Substitutions in a minibinder against a DUF1287 domain-containing protein

The binder covers a surface built from the target's N-terminal helical segment, largely nonpolar strands, and loops that mix charged and hydrophobic side chains. The target is a DUF1287 domain-containing protein from Pseudomonadota, possibly shown here as a single domain.

Target sequence: NLETWLRRAGHALPASPRAAAYRPGALVSWRLPGGLPHIGIVSDRRARDGSGRLMVVHNIGDGARVEDVLLAWPPVGHFRLFSDTAAPAR

Starting binder, 88 residues: MKLIIALIIIQQLILLVKQNPQSEAAKNVNKGFKHFFGGESPELKEFAELMSEIIDNPDLSEEERDKLLEKLEEVEKKVKEKVIKEAQ

Here is the predicted structure of the unmutated complex.
Amino acid sequence: NLETWLRRAGHALPASPRAAAYRPGALVSWRLPGGLPHIGIVSDRRARDGSGRLMVVHNIGDGARVEDVLLAWPPVGHFRLFSDTAAPAR
Amino acid sequence: MKLIIALIIIQQLILLVKQNPQSEAAKNVNKGFKHFFGGESPELKEFAELMSEIIDNPDLSEEERDKLLEKLEEVEKKVKEKVIKEAQ
Repeated sequence: NLETWLRRAGHALPASPRAAAYRPGALVSWRLPGGLPHIGIVSDRRARDGSGRLMVVHNIGDGARVEDVLLAWPPVGHFRLFSDTAAPAR
Repeated sequence: MKLIIALIIIQQLILLVKQNPQSEAAKNVNKGFKHFFGGESPELKEFAELMSEIIDNPDLSEEERDKLLEKLEEVEKKVKEKVIKEAQ
């Protein structure tokens, strides 16, 4: 299970319903109809509808695409692979 | 499982830089990919380094960038073959 592995790697963030919580390069996961797990990367491109919502790179099995689907389904996972690994400067 | 996750990330990274060679999203993901996957195999290290050459060098000619993209796609194929082999 992809989400389980990503959570065990220690980089999980809240799966916010707000688009503003997601930054370029974040990984997002969802459940498609039928319970199918799905994962994408938040891109740098904003939706063309003026909402400011970042578009997502994802692959439904027909090649990778960039689409405005961040909130098309409720996010169930939110991860950053580049999170601050700070041991505090002591 | 780790190699499958790496393959998914690789495929999405390639699309990101094809659309925008200076993608902030690609920069962020590659930094994490390099950190978490770069030590796991020579192929994943090579991918991260080639990706960094594109992202960190905005003055590359179109020809130079296309050669790096071709190499990235070759590495993606190697990783995909490993994923298929491990599933057998």

The binder's first helix runs from target L2 and W5 across target I39, I41 and V57. A loop passes target D44, and the second helix returns over target P24, G25, L81 and F82. The structures and every gain or loss in binding are computed, and none has been checked by measurement. All substitutions are in the binder, and each variant is compared with the baseline, the best design so far.

Variant 1 combines S23->D and V29->I. In the loop, S23 hydrogen-bonds to target D44, while V29 in the second helix rests on target G25 and I41. The pair is predicted to be harmful and is dropped. I29 keeps the same partners, but D23 puts a negative charge beside target D44, and hydrogen bonds from binder Q12 and A25 disappear. Repulsion between the carboxylates is a likely cause.

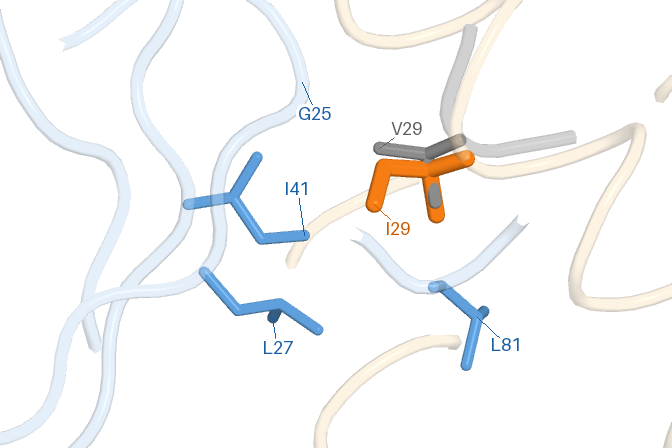
V29->I beside target G25, L27, I41 and L81, with the old side chain gray, the new one orange and target residues blue. These views use one predicted model apiece and draw its polar contacts as dashes; the description keeps to bonds found in a majority of the models.

Variant 2 carries L16->F and N28->T. L16 in the first helix lies against target S43 and V57. N28 in the second hydrogen-bonds to the target P24 backbone and touches target F82. Predicted affinity falls. F16 adds contact with target I41, but T28 only grazes the target. The lost hydrogen bond or the bulkier ring could be responsible.

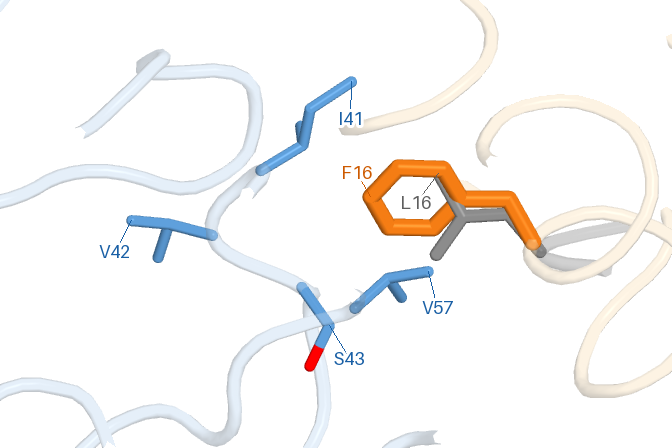
L16->F with target I41, V42, S43 and V57.

Variant 3 makes E24->Q and G32->K in the second helix. E24 touches target P24 and bonds through its backbone to the like-charged target D44, while G32 skims target L81 and F82. This is predicted to be strongly deleterious. The binder can no longer be placed reliably, so contacts offer no explanation, though lysine may not fit where glycine sits.

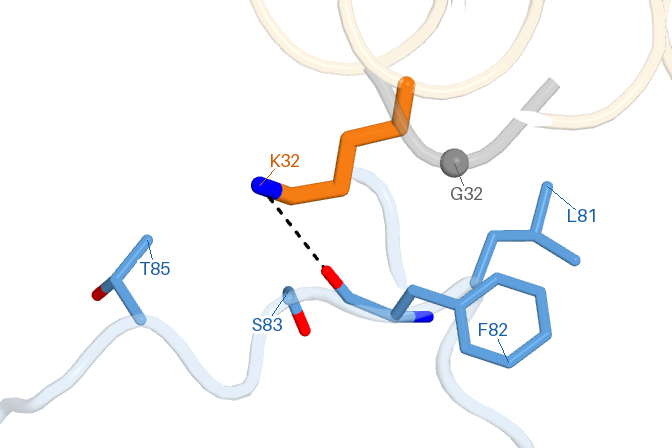
G32->K with target L81, F82, S83 and T85.

Variant 4 pairs M1->L with E24->N. The terminal M1 touches target N1, L2 and W5, and E24 sits by target P24 and D44. The change is predicted to be neutral, so the starting design remains the baseline. L1 retains only target W5, and N24 keeps the backbone bond to target D44. Neither original side chain appears essential.

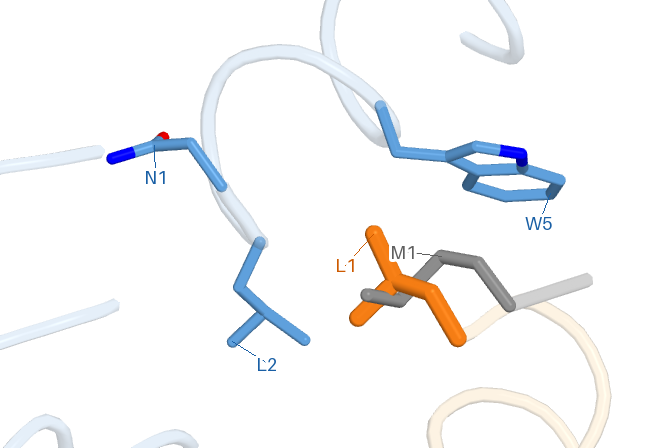
M1->L near target N1, L2 and W5.

Variant 5 introduces Q12->G and N28->R. Q12, in the first helix, hydrogen-bonds to the target I41 backbone and lies against target I41 and V57. N28 meets target P24 and F82. Predicted affinity rises, and both substitutions enter the baseline. G12 makes little contact, R28 preserves the bond to target P24, and binder I5 gains target L6. Removing a side chain may let the helix settle closer, although the two effects cannot be separated.

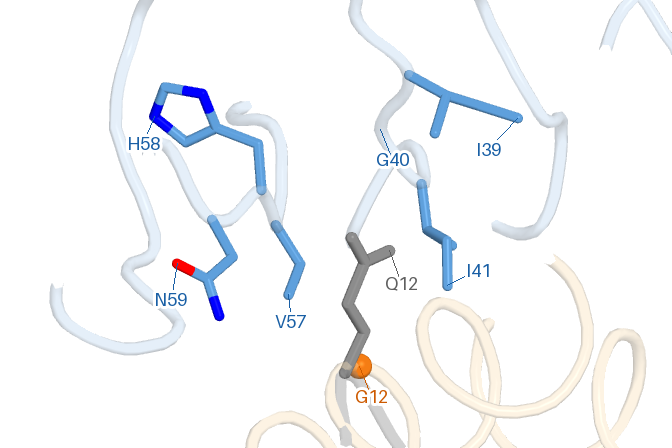
Q12->G facing target I39, I41, V57 and N59.

Variant 6 changes neighbors, Q11->T and G12->V. Q11 hydrogen-bonds to target N59, and G12 just reaches target I41 and V57. The pair is expected to reduce affinity sharply. The shorter T11 loses the bond, V12 presses on target I41 and V57, and binder I5 leaves target L6. Valine may prop the helix away from the surface, compounding the polar loss.

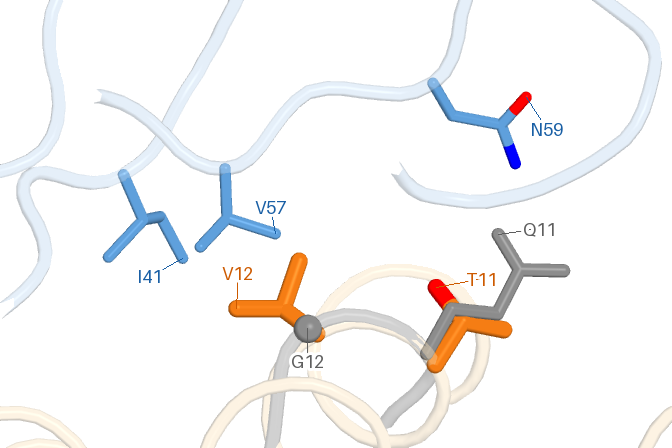
G12->V and Q11->T with target I41, V57 and N59.

Variant 7 contains R28->K and G32->L. R28 bonds to the target P24 backbone, and G32 lies lightly against target L81 and F82. Predicted affinity falls steeply. K28 keeps the bond and adds target G25. L32 reaches target L27 and L81, but binder F36 loses target L81 and binder I5 loses target L6. As with lysine earlier, bulk at position 32 may displace the binder.

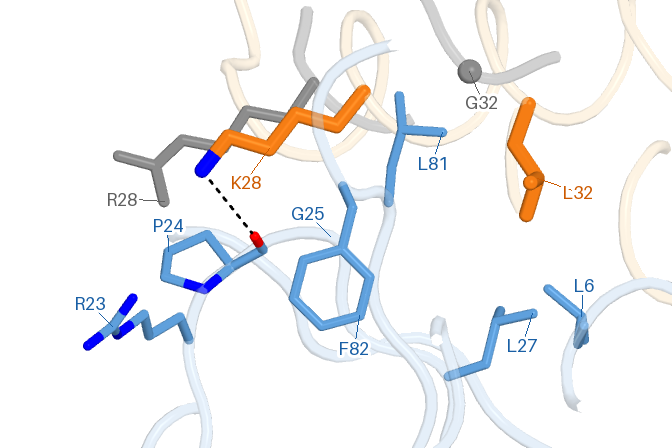
R28->K and G32->L among target P24, G25, L27, L81 and F82.

Variant 8 has A25->G and R28->M. Near the start of the second helix, A25 nestles against target P24 and S43 and bonds through its backbone to target D44. R28 bonds to target P24. Together they are predicted to be deleterious. Glycine keeps the backbone bond without the packing, methionine cannot replace arginine's hydrogen bond, and binder Q19 loses its bond to target R45. Any of these losses could contribute.

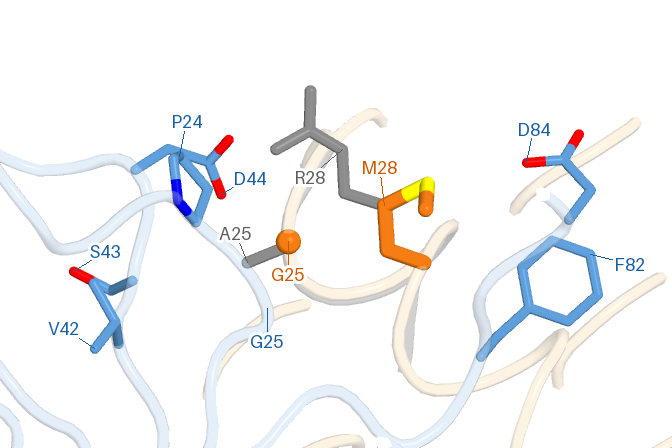
A25->G and R28->M with target P24, S43, D44 and F82.

Variant 9 combines I5->L and A25->V. I5 in the first helix contacts target L2, W5 and L6, while the A25 methyl meets target P24 and S43. The result is predicted to be very harmful. L5 loses target L2, and V25 touches target D44 without the backbone bond. Binder L15, L16 and Q19 also shed contacts, suggesting that valine wedges this end of the interface open.

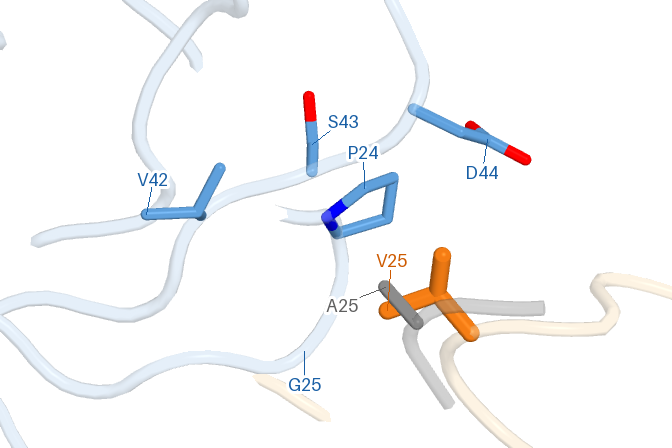
A25->V beside target P24, G25, S43 and D44.

Variant 10 brings L15->E and H35->R. L15 in the first helix covers target V57, A64, R65 and V66, and H35 in the second brushes target F82. The pair is predicted to be beneficial and is carried forward. E15 keeps only target V57 and A64, and R35 makes marginal contact with target L81 and F82. These contacts do not explain the gain.

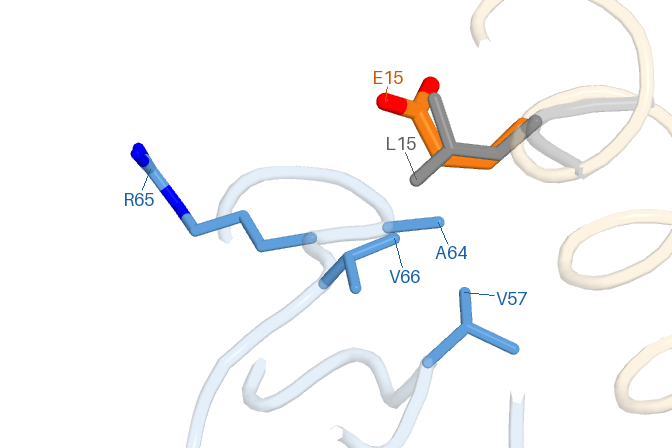
L15->E with target V57, A64, R65 and V66.

Variant 11 makes L16->I and S23->I. L16 touches target S43 and V57, and S23 hydrogen-bonds to target D44. A large fall in predicted affinity follows. I16 loses target S43, and I23, lacking a hydroxyl, scarcely meets target D44. As in variant 1, losing a hydrogen-bond donor at position 23 probably contributes.

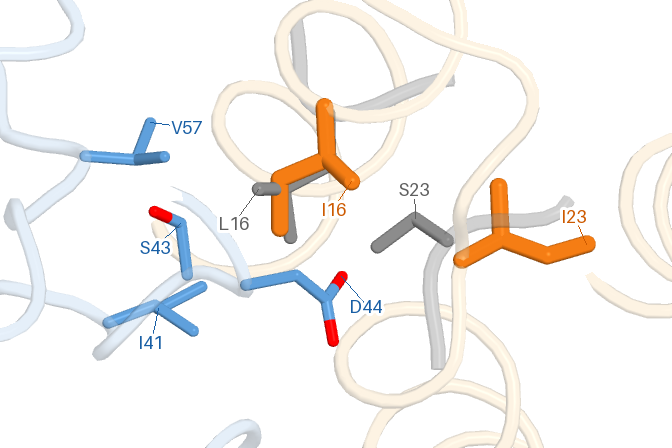
L16->I and S23->I near target I41, S43, D44 and V57.

Variant 12 introduces the aromatics I5->Y and K31->W. I5 lies on target L2, W5 and L6, whereas K31 in the second helix has no persistent partner. This is predicted to be harmless but no better, and is not kept. Y5 bonds to the backbone of target N1 and L2, and W31 reaches target F82, A86 and P88. Binder positions 2 and 5 both lose target W5, which may offset the gains.

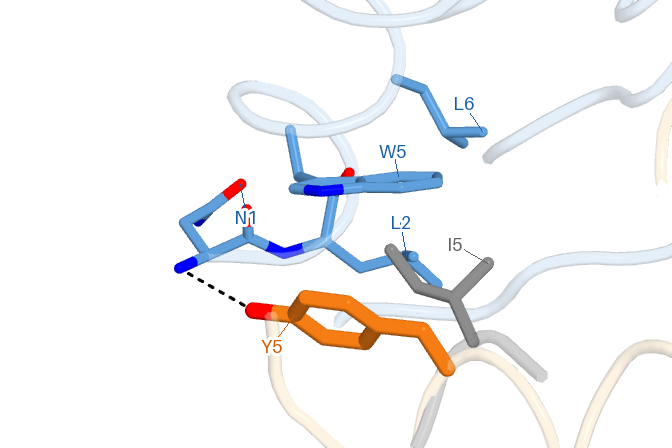
I5->Y with target N1, L2, W5 and L6.

Variant 13 carries S23->Q and R28->H, replacing the hydrogen-bond partners of target D44 and P24 respectively. Predicted affinity is about unchanged, and the baseline stays. Q23 bonds to the target D44 backbone, while H28 bonds to target R80 and touches target G25 and F82. The new polar contacts seem to compensate for the old.

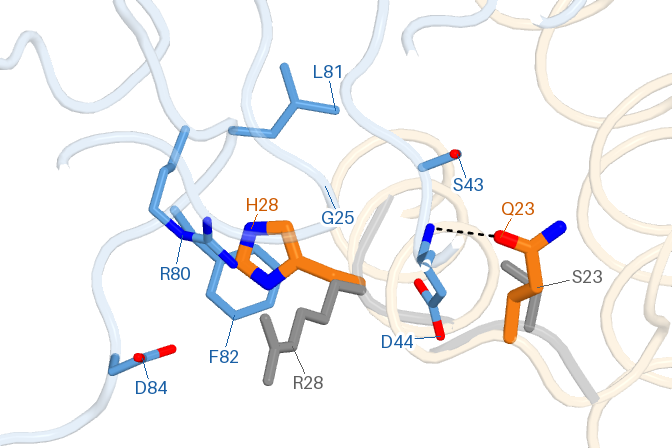
R28->H and S23->Q with target G25, D44, R80 and F82.

Variant 14 pairs A25->M with R28->F. A25 sits against target P24, S43 and D44, and R28 bonds to target P24. The pair is expected to reduce affinity greatly. M25 adds target G25, and F28 spreads over target G25, F82 and D84, but both positions lose their hydrogen bonds. So does binder S23, and binder E15 and L16 lose some packing. Crowding at position 25 is again plausible.

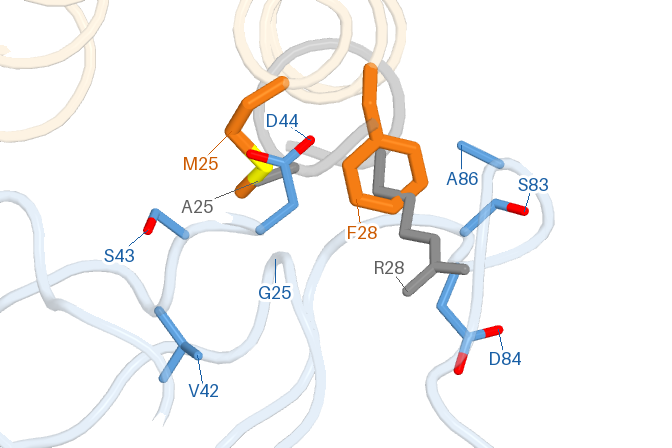
A25->M and R28->F among target G25, S43, D44 and D84.

Variant 15 contains E24->L and F36->I. E24 bonds to target D44 through its backbone, and F36, far along the second helix, contacts target A9 and L81. The change is predicted to be helpful and joins the baseline. Both new residues keep those contacts, and binder R35 gains a hydrogen bond to the target L81 backbone. The smaller I36 may allow that approach. Removing a charge near target D44 might also help, though variant 4 shows no such benefit.

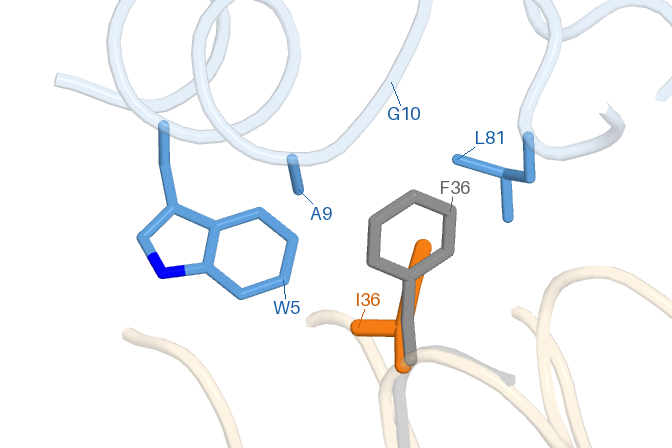
F36->I with target W5, A9, G10 and L81.

Variant 16 combines I9->V and A25->P. I9 in the first helix grazes target I41 and L81, while A25 touches target P24 and S43 and bonds to target D44. Predicted affinity falls. V9 remains marginal and binder I5 picks up target L6, but binder positions 23, 24 and 25 all lose their bonds to target D44. Proline has no backbone NH to donate, which likely disrupts this network.

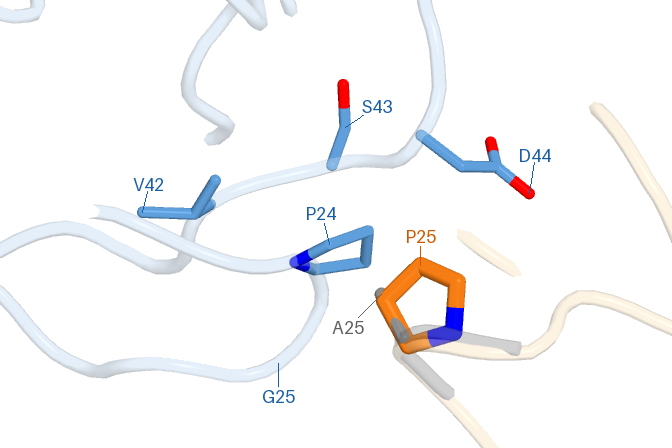
A25->P near target P24, G25, S43 and D44.

Variant 17 joins Q19->R to A25->P. Q19, at the end of the first helix, hydrogen-bonds to target R45 and touches target V66, and A25 meets target P24, S43 and D44. This pair is predicted to be harmful. R19 keeps target V66 but places a positive charge beside target R45. The same bonds to target D44 vanish as before, pointing to proline as a shared cause.

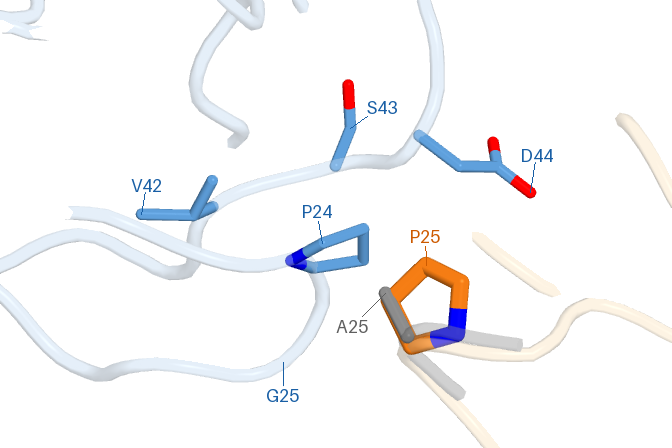
A25->P with target P24, V42, S43 and D44.

Variant 18 makes G12->I and L24->R. G12 hardly contacts target I41 and V57, and L24 bonds through its backbone to target D44. The substitutions are expected to reduce affinity and are not kept. R24 preserves the bond, while I12 presses against target I41, V57 and H58. As with valine, added contact at position 12 may reflect a shortage of room.

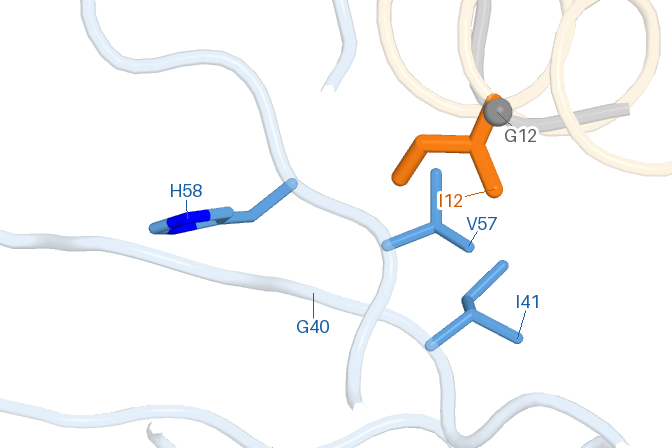
G12->I facing target G40, I41, V57 and H58.

The best design is variant 15, which carries Q12->G, L15->E, E24->L, N28->R, H35->R and F36->I. Its interface is confidently modelled, and its predicted binding is far better than that of the starting design.

Final binder: MKLIIALIIIQGLIELVKQNPQSLAAKRVNKGFKRIFGGESPELKEFAELMSEIIDNPDLSEEERDKLLEKLEEVEKKVKEKVIKEAQ

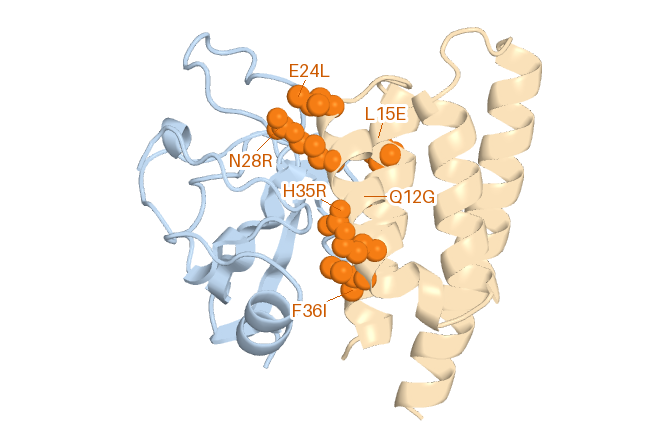
The final complex, with the target pale blue, the binder pale orange and side chains that differ from the start as orange spheres.

Because the substitutions come in pairs, preferences at single positions are inferences. The predictions favor close-fitting helices with small residues at the tight spots: glycine at binder position 12 over target I41 and V57, alanine at 25 against target P24 and S43, and glycine at 32 beside target L81 and F82. Around these, nonpolar binder residues supply the packing, with M1, I5, I36 and F37 on the target's N-terminal segment and I8, L16 and V29 on its strands.

The favored polar contacts center on target D44, which takes hydrogen bonds from the binder backbone at 24 and 25 and from a donor at 23, either serine or glutamine. Position 28 also suits a hydrogen-bonding side chain. Binder Q11, Q19 and R35 add bonds to target N59, R45 and the L81 backbone respectively, while positions 1, 24 and 31 appear more permissive.

The predictions disfavor bulk at 12, 25 or 32, glycine or proline at 25, an acidic or nonpolar residue at 23, and a positive charge at 19. On this surface, they tend to favor a side chain that leaves its neighbors' contacts intact over a larger one that adds contacts of its own.